# Building a Two-Helix Binder Against a Gene Transfer Agent Family Protein

The target is a gene transfer agent family protein from Sphingomonadaceae.

Target sequence: MQTHRDIDFGDGTYTFRLTMAGIIAIEEKCNARIGAVHRHLLAGRYANEKADFGYSLEGDYGAVELLEICRQGLIGGGAGFSDGREIKMSDYLATHLVRTYLHPENGNPLMKAWDLATAIVQACVIGYEPEVEAQKKSQPRRKTKARTGTAGARS

Starting binder sequence: GKTRAEYEAEYAKLQRILKALKKKYKAAKKAIKKAKKPTREQRQYADHLLQMINIIKYLIGQVEAQLQ

The structures and the effects on binding described here are all computed: they are a prediction model's reasonable guesses, and none has been measured.

## Around Phe53, Leu42 and Glu131

The first variant carried three replacements: glutamine 15 to lysine on helix 1, and histidine 48 to lysine and leucine 59 to phenylalanine on helix 2. In the starting design, His48 lay against the target's Phe53, while Gln15 and Leu59 had no steady contact with the target. The variant is computed to be favorable, scoring plainly above the start, and all three replacements were carried forward. Lys48 kept its contact with Phe53, and Phe59 now reached the target's Leu42. The larger aromatic side chain probably helped by covering more apolar surface, but the three changes came together and their shares cannot be separated.

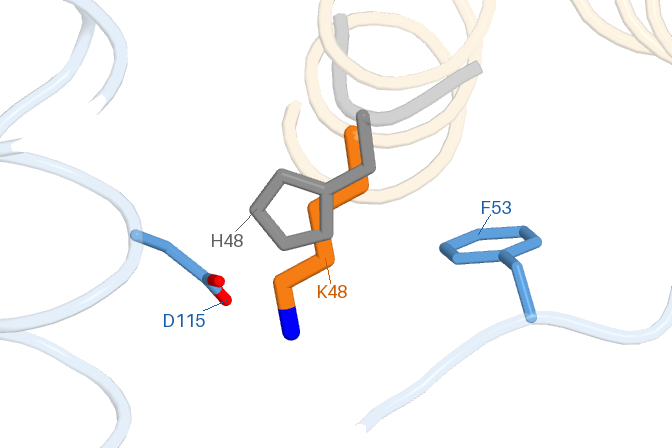
Histidine 48 to lysine, with the old side chain in gray, the new one in orange, and the target's Phe53 and Asp115 in blue. Throughout, dashed lines are the polar contacts of just the one model drawn; the text follows the consensus of the predictions, so the two can differ.

The next variant replaced isoleucine 32, near the end of helix 1, with arginine. Ile32 had no steady contact with the target. The prediction put this variant level with the running best, which stayed as it was. Arg32 only grazed the target's Glu131. Opposite charges could attract here, but so slight a contact would be expected to add little.

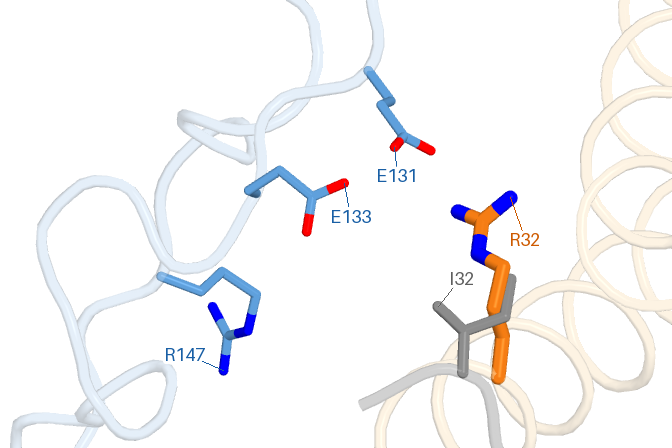
Isoleucine 32 to arginine, near the target's Glu131, Glu133 and Arg147.

## Arg5, Asp115 and Ala119

Two neighbors on helix 2 changed together in the following variant: leucine 50 to aspartate and glutamine 51 to leucine. Leu50 had rested against the target's Tyr128, and Gln51 against its Ala119. The modelled interface improved plainly, and both replacements joined the running best. Asp50 formed a salt bridge with the target's Arg5 and a hydrogen bond to Tyr128, while Leu51 touched Asp115, Thr118 and Ala119. This came despite the loss of Arg40's contacts with the target's Asp8 and Gly10. An acid facing a base, beside an apolar residue facing an alanine, is a plausible reason, though the pair was not separated.

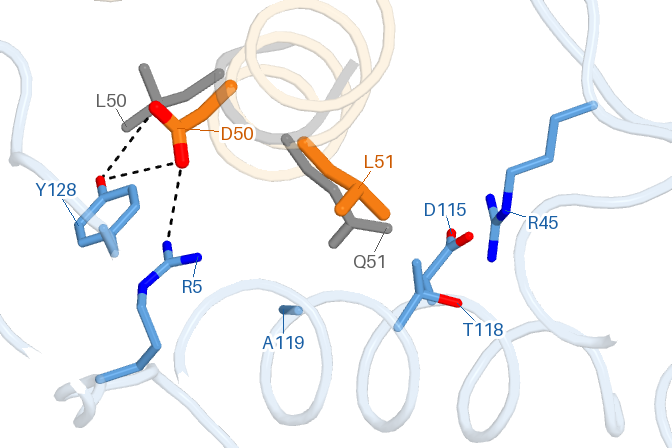
Leucine 50 to aspartate and glutamine 51 to leucine, with the target's Arg5, Arg45, Asp115, Thr118, Ala119 and Tyr128.

Position 48 was then changed alone, from lysine back to histidine. Lys48 had been in contact with the target's Phe53. The variant is computed to be unfavorable, scoring plainly below the running best, so lysine stayed. His48 kept the contact with Phe53 and even gained a hydrogen bond to the target's Asp115, so the contacts do not explain the drop. One possibility is that lysine's full positive charge suits the surroundings of Asp115 better than histidine, which is mostly neutral.

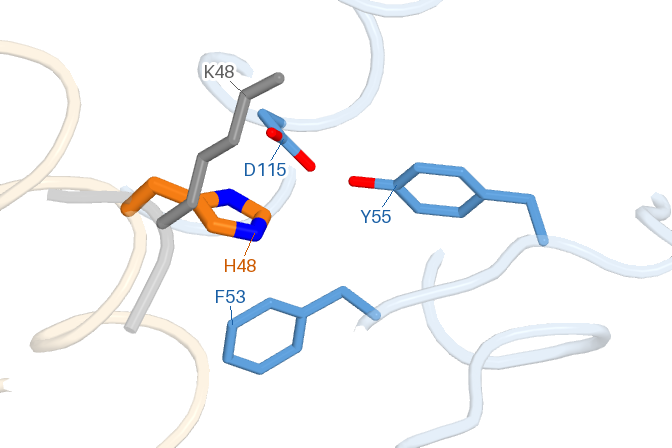
Lysine 48 to histidine, with the target's Phe53, Tyr55 and Asp115.

Another single replacement followed, leucine 51 to tyrosine. Leu51 sat against the target's Asp115, Thr118 and Ala119. The modelled interface deteriorated by a large margin, and leucine was kept. Tyr51 still touched those three residues and added hydrogen bonds to Arg45 and Asp115. Elsewhere, however, the binder's Tyr45 lost Phe53, and its Tyr58 lost His38 and Leu42. The bulkier side chain may have cost more in neighboring contacts than its hydrogen bonds returned.

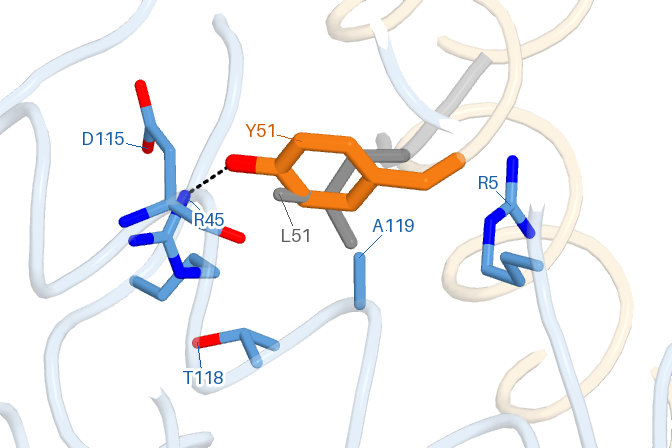
Leucine 51 to tyrosine, with the target's Arg5, Arg45, Asp115, Thr118 and Ala119.

A triple variant placed phenylalanine at three positions: lysine 29 on helix 1, and lysine 48 and aspartate 50 on helix 2. Lys29 had no steady contact, Lys48 lay against the target's Phe53, and Asp50 held its salt bridge to Arg5 and hydrogen bond to Tyr128. This variant scored far below the running best, and none of the three was kept. Phe50 touched Arg5 and Tyr128 without either polar bond, Phe48 moved to Asp115, and Phe29 brushed Ala134. The binder also shifted on the target. Losing charged groups that faced opposite charges is a likely factor, but the blame cannot be divided among the three.

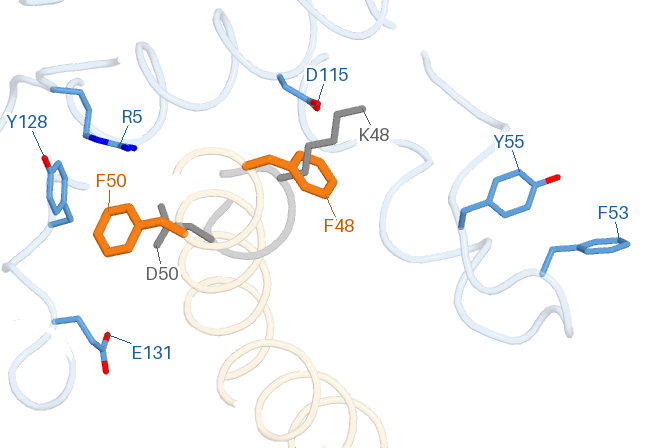
Lysine 48 and aspartate 50 to phenylalanine, with the target's Arg5, Phe53, Tyr55, Asp115, Tyr128 and Glu131.

## Ala47 and Leu42

Two helix 1 residues changed next: isoleucine 17 to glutamine and lysine 24 to tyrosine. Ile17 rested against the target's Ala47, Asn48 and Glu49. Lys24 touched Ala51, formed hydrogen bonds to the backbone of the target's Lys50 and Ala51, and made a salt bridge with Asp52. The variant is predicted to be plainly worse, and both original residues stayed. Gln17 kept only Ala47, gaining a hydrogen bond to its backbone, and Tyr24 kept only its contact with Ala51. The loss of lysine's charge opposite Asp52 may have contributed, but the pair was tested only together, and the binder shifted as well.

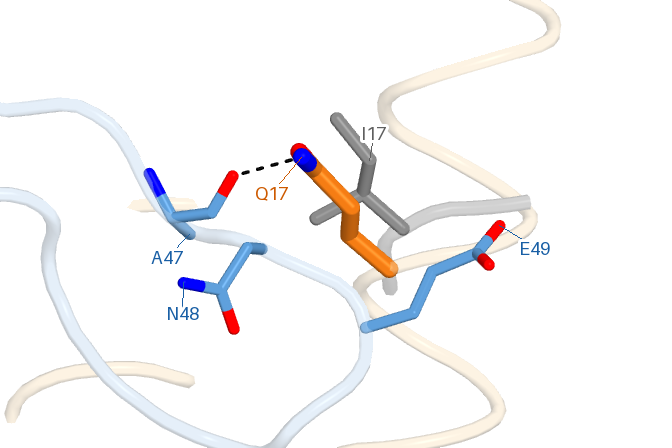
Isoleucine 17 to glutamine, with the target's Ala47, Asn48 and Glu49.

On helix 2, isoleucine 55 was replaced with lysine. Ile55 had been in contact with the target's Leu42 and Arg45. The outcome is computed to be strongly unfavorable, and isoleucine remained. The model could not place Lys55 with confidence. A positive charge is likely a poor match for a site shared by an apolar leucine and a positively charged arginine.

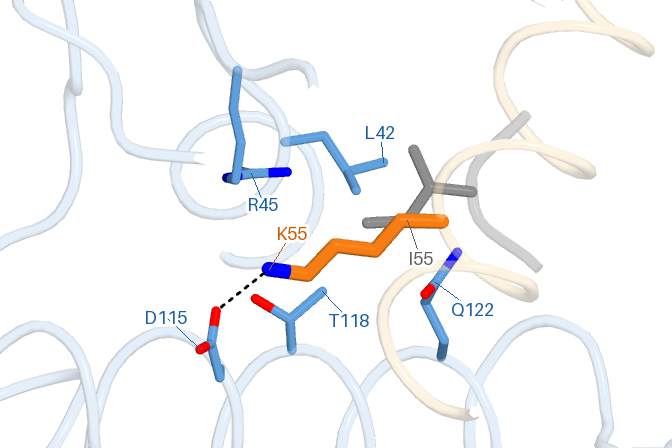
Isoleucine 55 to lysine, with the target's Leu42, Arg45, Asp115, Thr118 and Gln122.

## From Gly10 and Asp8 back to Ala119

Arginine 40, at the start of helix 2, was replaced with glutamate. In the running best of that moment, Arg40 made only a marginal contact with the target's Gly10. The variant scored about the same, and arginine was retained. Glu40 had no steady contact. Elsewhere, Lys48 gained a hydrogen bond to the target's Tyr55 while Lys24 lost its salt bridge with Asp52. With so little contact at position 40 beforehand, there was probably little to lose.

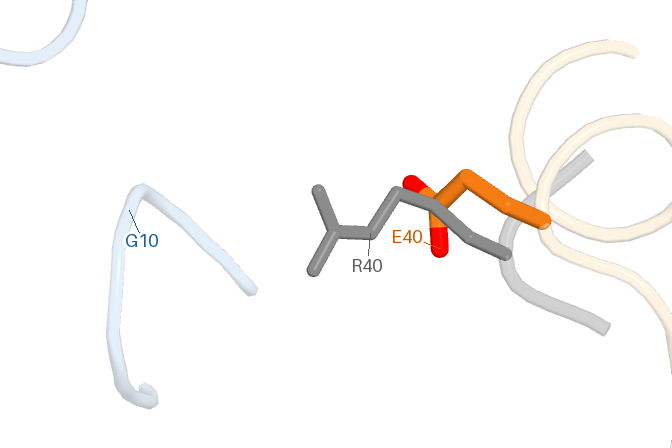
Arginine 40 to glutamate, near the target's Gly10.

The next variant paired leucine 51 to valine with tyrosine 58 to histidine, both on helix 2. Leu51 touched the target's Asp115, Thr118 and Ala119; Tyr58 touched His38, Leu42 and Ile126. The modelled interface deteriorated plainly, and neither replacement was adopted. Val51 reached only Ala119, and His58 only Ile126. Both new side chains are smaller than the old ones, which fits the lost contacts, though their separate costs are unknown.

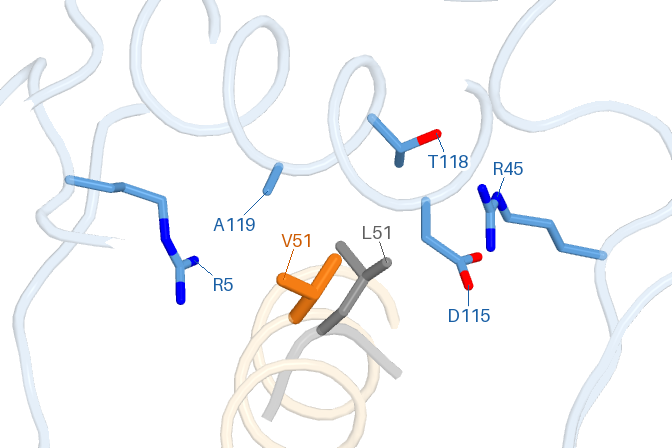
Leucine 51 to valine, with the target's Arg5, Arg45, Asp115, Thr118 and Ala119.

Aspartate 47, on helix 2, was then replaced with glutamine. Asp47 had no steady contact with the target. This variant scored plainly above the running best, and Gln47 was carried forward. The new side chain lay against the target's Asp8 and formed a hydrogen bond to its backbone. The binder shifted, and Lys24 lost its bonds to the target's Lys50 and Asp52. Removing a negative charge from the vicinity of the negatively charged Asp8 is a likely reason for the gain.

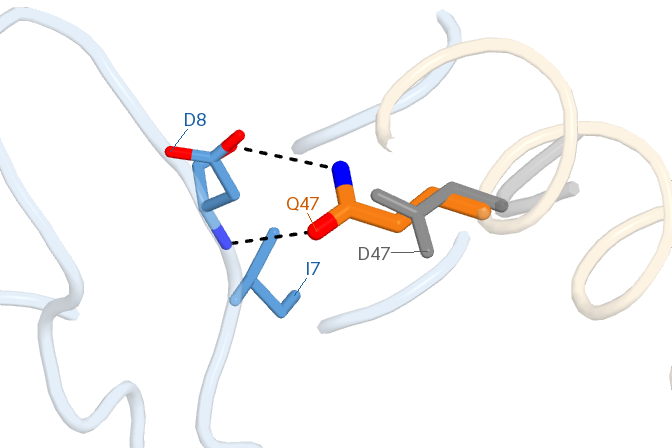
Aspartate 47 to glutamine, with the target's Ile7 and Asp8.

Positions 50 and 51 returned together, as aspartate 50 to leucine and leucine 51 to glutamine, the residues of the starting design. Asp50 held Arg5 and Tyr128, and Leu51 held Asp115, Thr118 and Ala119. The variant is computed to be far worse, and both positions were left unchanged. Leu50 merely skimmed Tyr128 and Glu131, while Gln51 kept Thr118 and Ala119 but not Asp115. Gln47 also lost its contacts with Asp8 as the binder shifted. Losing the charge pairing with Arg5 probably mattered, but again the two changes came together.

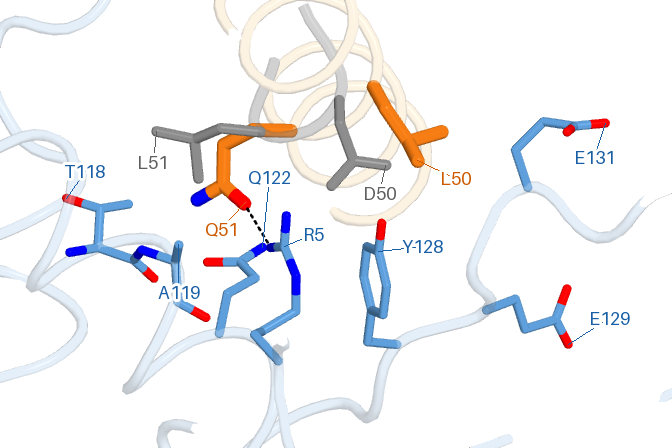
Aspartate 50 to leucine and leucine 51 to glutamine, with the target's Arg5, Thr118, Ala119, Gln122, Tyr128, Glu129 and Glu131.

## Tyr55 and its surroundings

Isoleucine 56, on helix 2, was replaced with threonine. Ile56 had barely met the target's Ala47. The modelled interface improved plainly, and Thr56 entered the running best. It formed a hydrogen bond to the target's Tyr55. The binder also shifted: on helix 1, Lys13 reached Ala47, Leu14 reached Tyr55 and Ile17 reached Gly54, while Ala20 and Leu21 lost Ala51. A small polar side chain beside a tyrosine's hydroxyl is a reasonable explanation, although the shift may have helped too.

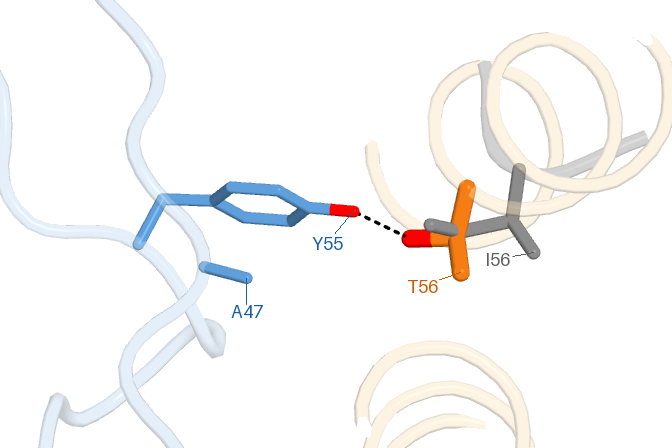
Isoleucine 56 to threonine, with the target's Ala47 and Tyr55.

Phenylalanine 59, near the end of helix 2, was changed to glutamine. Phe59 now touched the target's Leu42, Arg45 and Tyr55. The variant scored plainly below the running best, and phenylalanine stayed. Gln59 had no steady contact, and the helix 1 contacts of Lys13 with Ala47 and Leu14 with Tyr55 disappeared. The loss of a large aromatic surface is the likely cause.

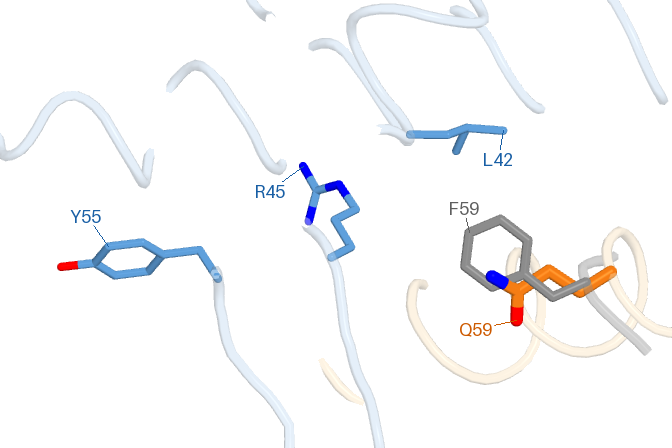
Phenylalanine 59 to glutamine, with the target's Leu42, Arg45 and Tyr55.

The same phenylalanine was also replaced with leucine, starting from the same three contacts. This is predicted to be far worse, and it was not kept. Leu59 had no steady contact either, and the helix 1 contacts changed just as they had with glutamine. Being apolar was evidently not enough in the model; the aromatic ring's size seems to matter. The contacts do not show why leucine fell further than glutamine.

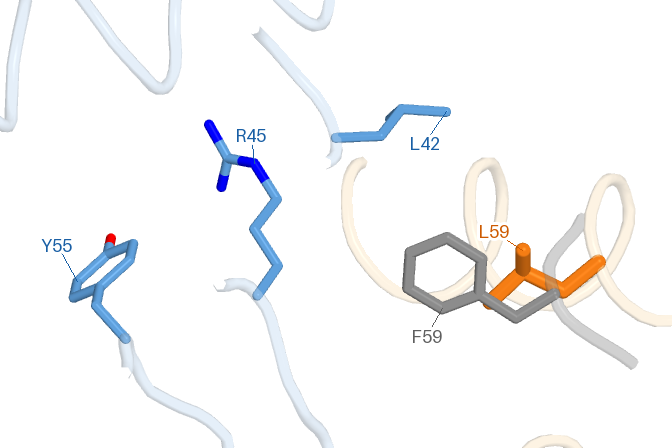
Phenylalanine 59 to leucine, with the target's Leu42, Arg45 and Tyr55.

## Phe53 and Asp115

Another triple variant combined lysine 33 to tyrosine on helix 1 with lysine 48 to isoleucine and threonine 56 to methionine on helix 2. Lys33 had no steady contact. Lys48 touched the target's Phe53 and formed a salt bridge with Asp115, and Thr56 had its hydrogen bond to Tyr55. The outcome is computed to be plainly unfavorable, and all three original residues stayed. Tyr33 found the target's Gln135, but Ile48 kept only Phe53 and Met56 hardly touched Ala47. The loss of two polar bonds fits the result, without showing which change cost most.

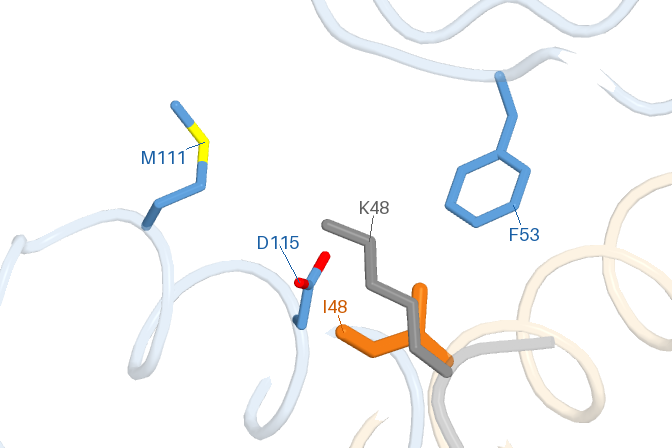
Lysine 48 to isoleucine, with the target's Phe53, Met111 and Asp115.

Leucine 51 was next replaced with arginine. Leu51 was in contact with the target's Asp115, Thr118 and Ala119. The modelled interface deteriorated by a large margin, and leucine was retained. Arg51 formed a salt bridge with Asp115 and still touched Ala119, but Lys48 lost its own contacts with Asp115, and Arg40 its salt bridge with Asp8. The new charge may simply have replaced one that Lys48 already supplied, at the expense of an apolar contact.

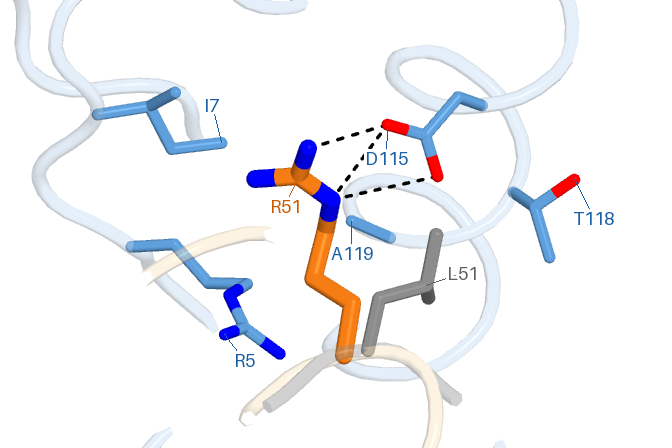
Leucine 51 to arginine, with the target's Arg5, Ile7, Asp115, Thr118 and Ala119.

## The final complex

The overall best was the variant that introduced Thr56. It differs from the start at seven positions (Lys15, Gln47, Lys48, Asp50, Leu51, Thr56 and Phe59), and is predicted to be far better than the start, with a confidently modelled interface.

Final binder sequence: GKTRAEYEAEYAKLKRILKALKKKYKAAKKAIKKAKKPTREQRQYAQKLDLMINITKYFIGQVEAQLQ

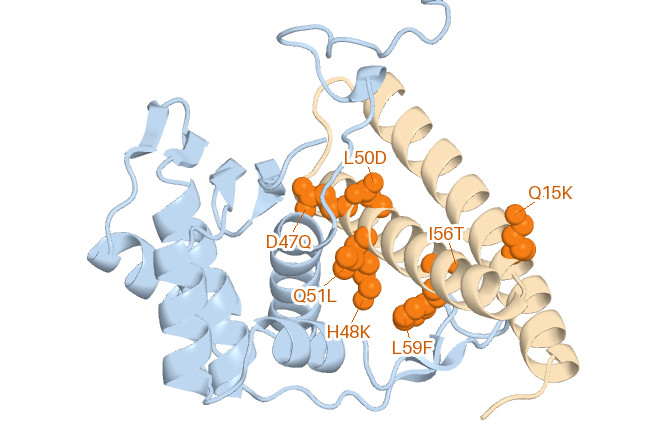
The whole final complex, with the target in pale blue, the binder in pale orange, and the side chains that differ from the start as orange spheres.

## What this target wants from a binder

The predictions favor a helix 2 that alternates apolar and polar contacts to match the target. Position 51 favors leucine against Thr118 and Ala119: tyrosine and arginine each did far worse alone, despite new polar bonds, and valine and glutamine did worse alongside other changes. Position 59 favors phenylalanine against Leu42, Arg45 and Tyr55, since neither leucine nor glutamine held that site. Isoleucine suits position 55, where lysine was strongly disfavored.

Charge should complement the target. Lysine is favored at position 48, near Asp115 and Phe53; histidine alone was worse, and phenylalanine and isoleucine also lost, though in company. Aspartate at position 50 suits Arg5 and Tyr128, but it was always tested with other changes. Near Asp8, neutral glutamine at position 47 is preferred to aspartate. Threonine at position 56 suits Tyr55, where isoleucine was weaker; methionine was tried only in a losing combination.

On helix 1, keeping Ile17 near Ala47 and Lys24 near Asp52 looks prudent, though the two were only changed together. Positions 32 and 40 appeared tolerant when tested, but Arg40 meets Asp8 in the final model and was not retested there. Above all, the predictions advise against counting new bonds in isolation: several replacements gained a hydrogen bond or salt bridge and still scored below the running best.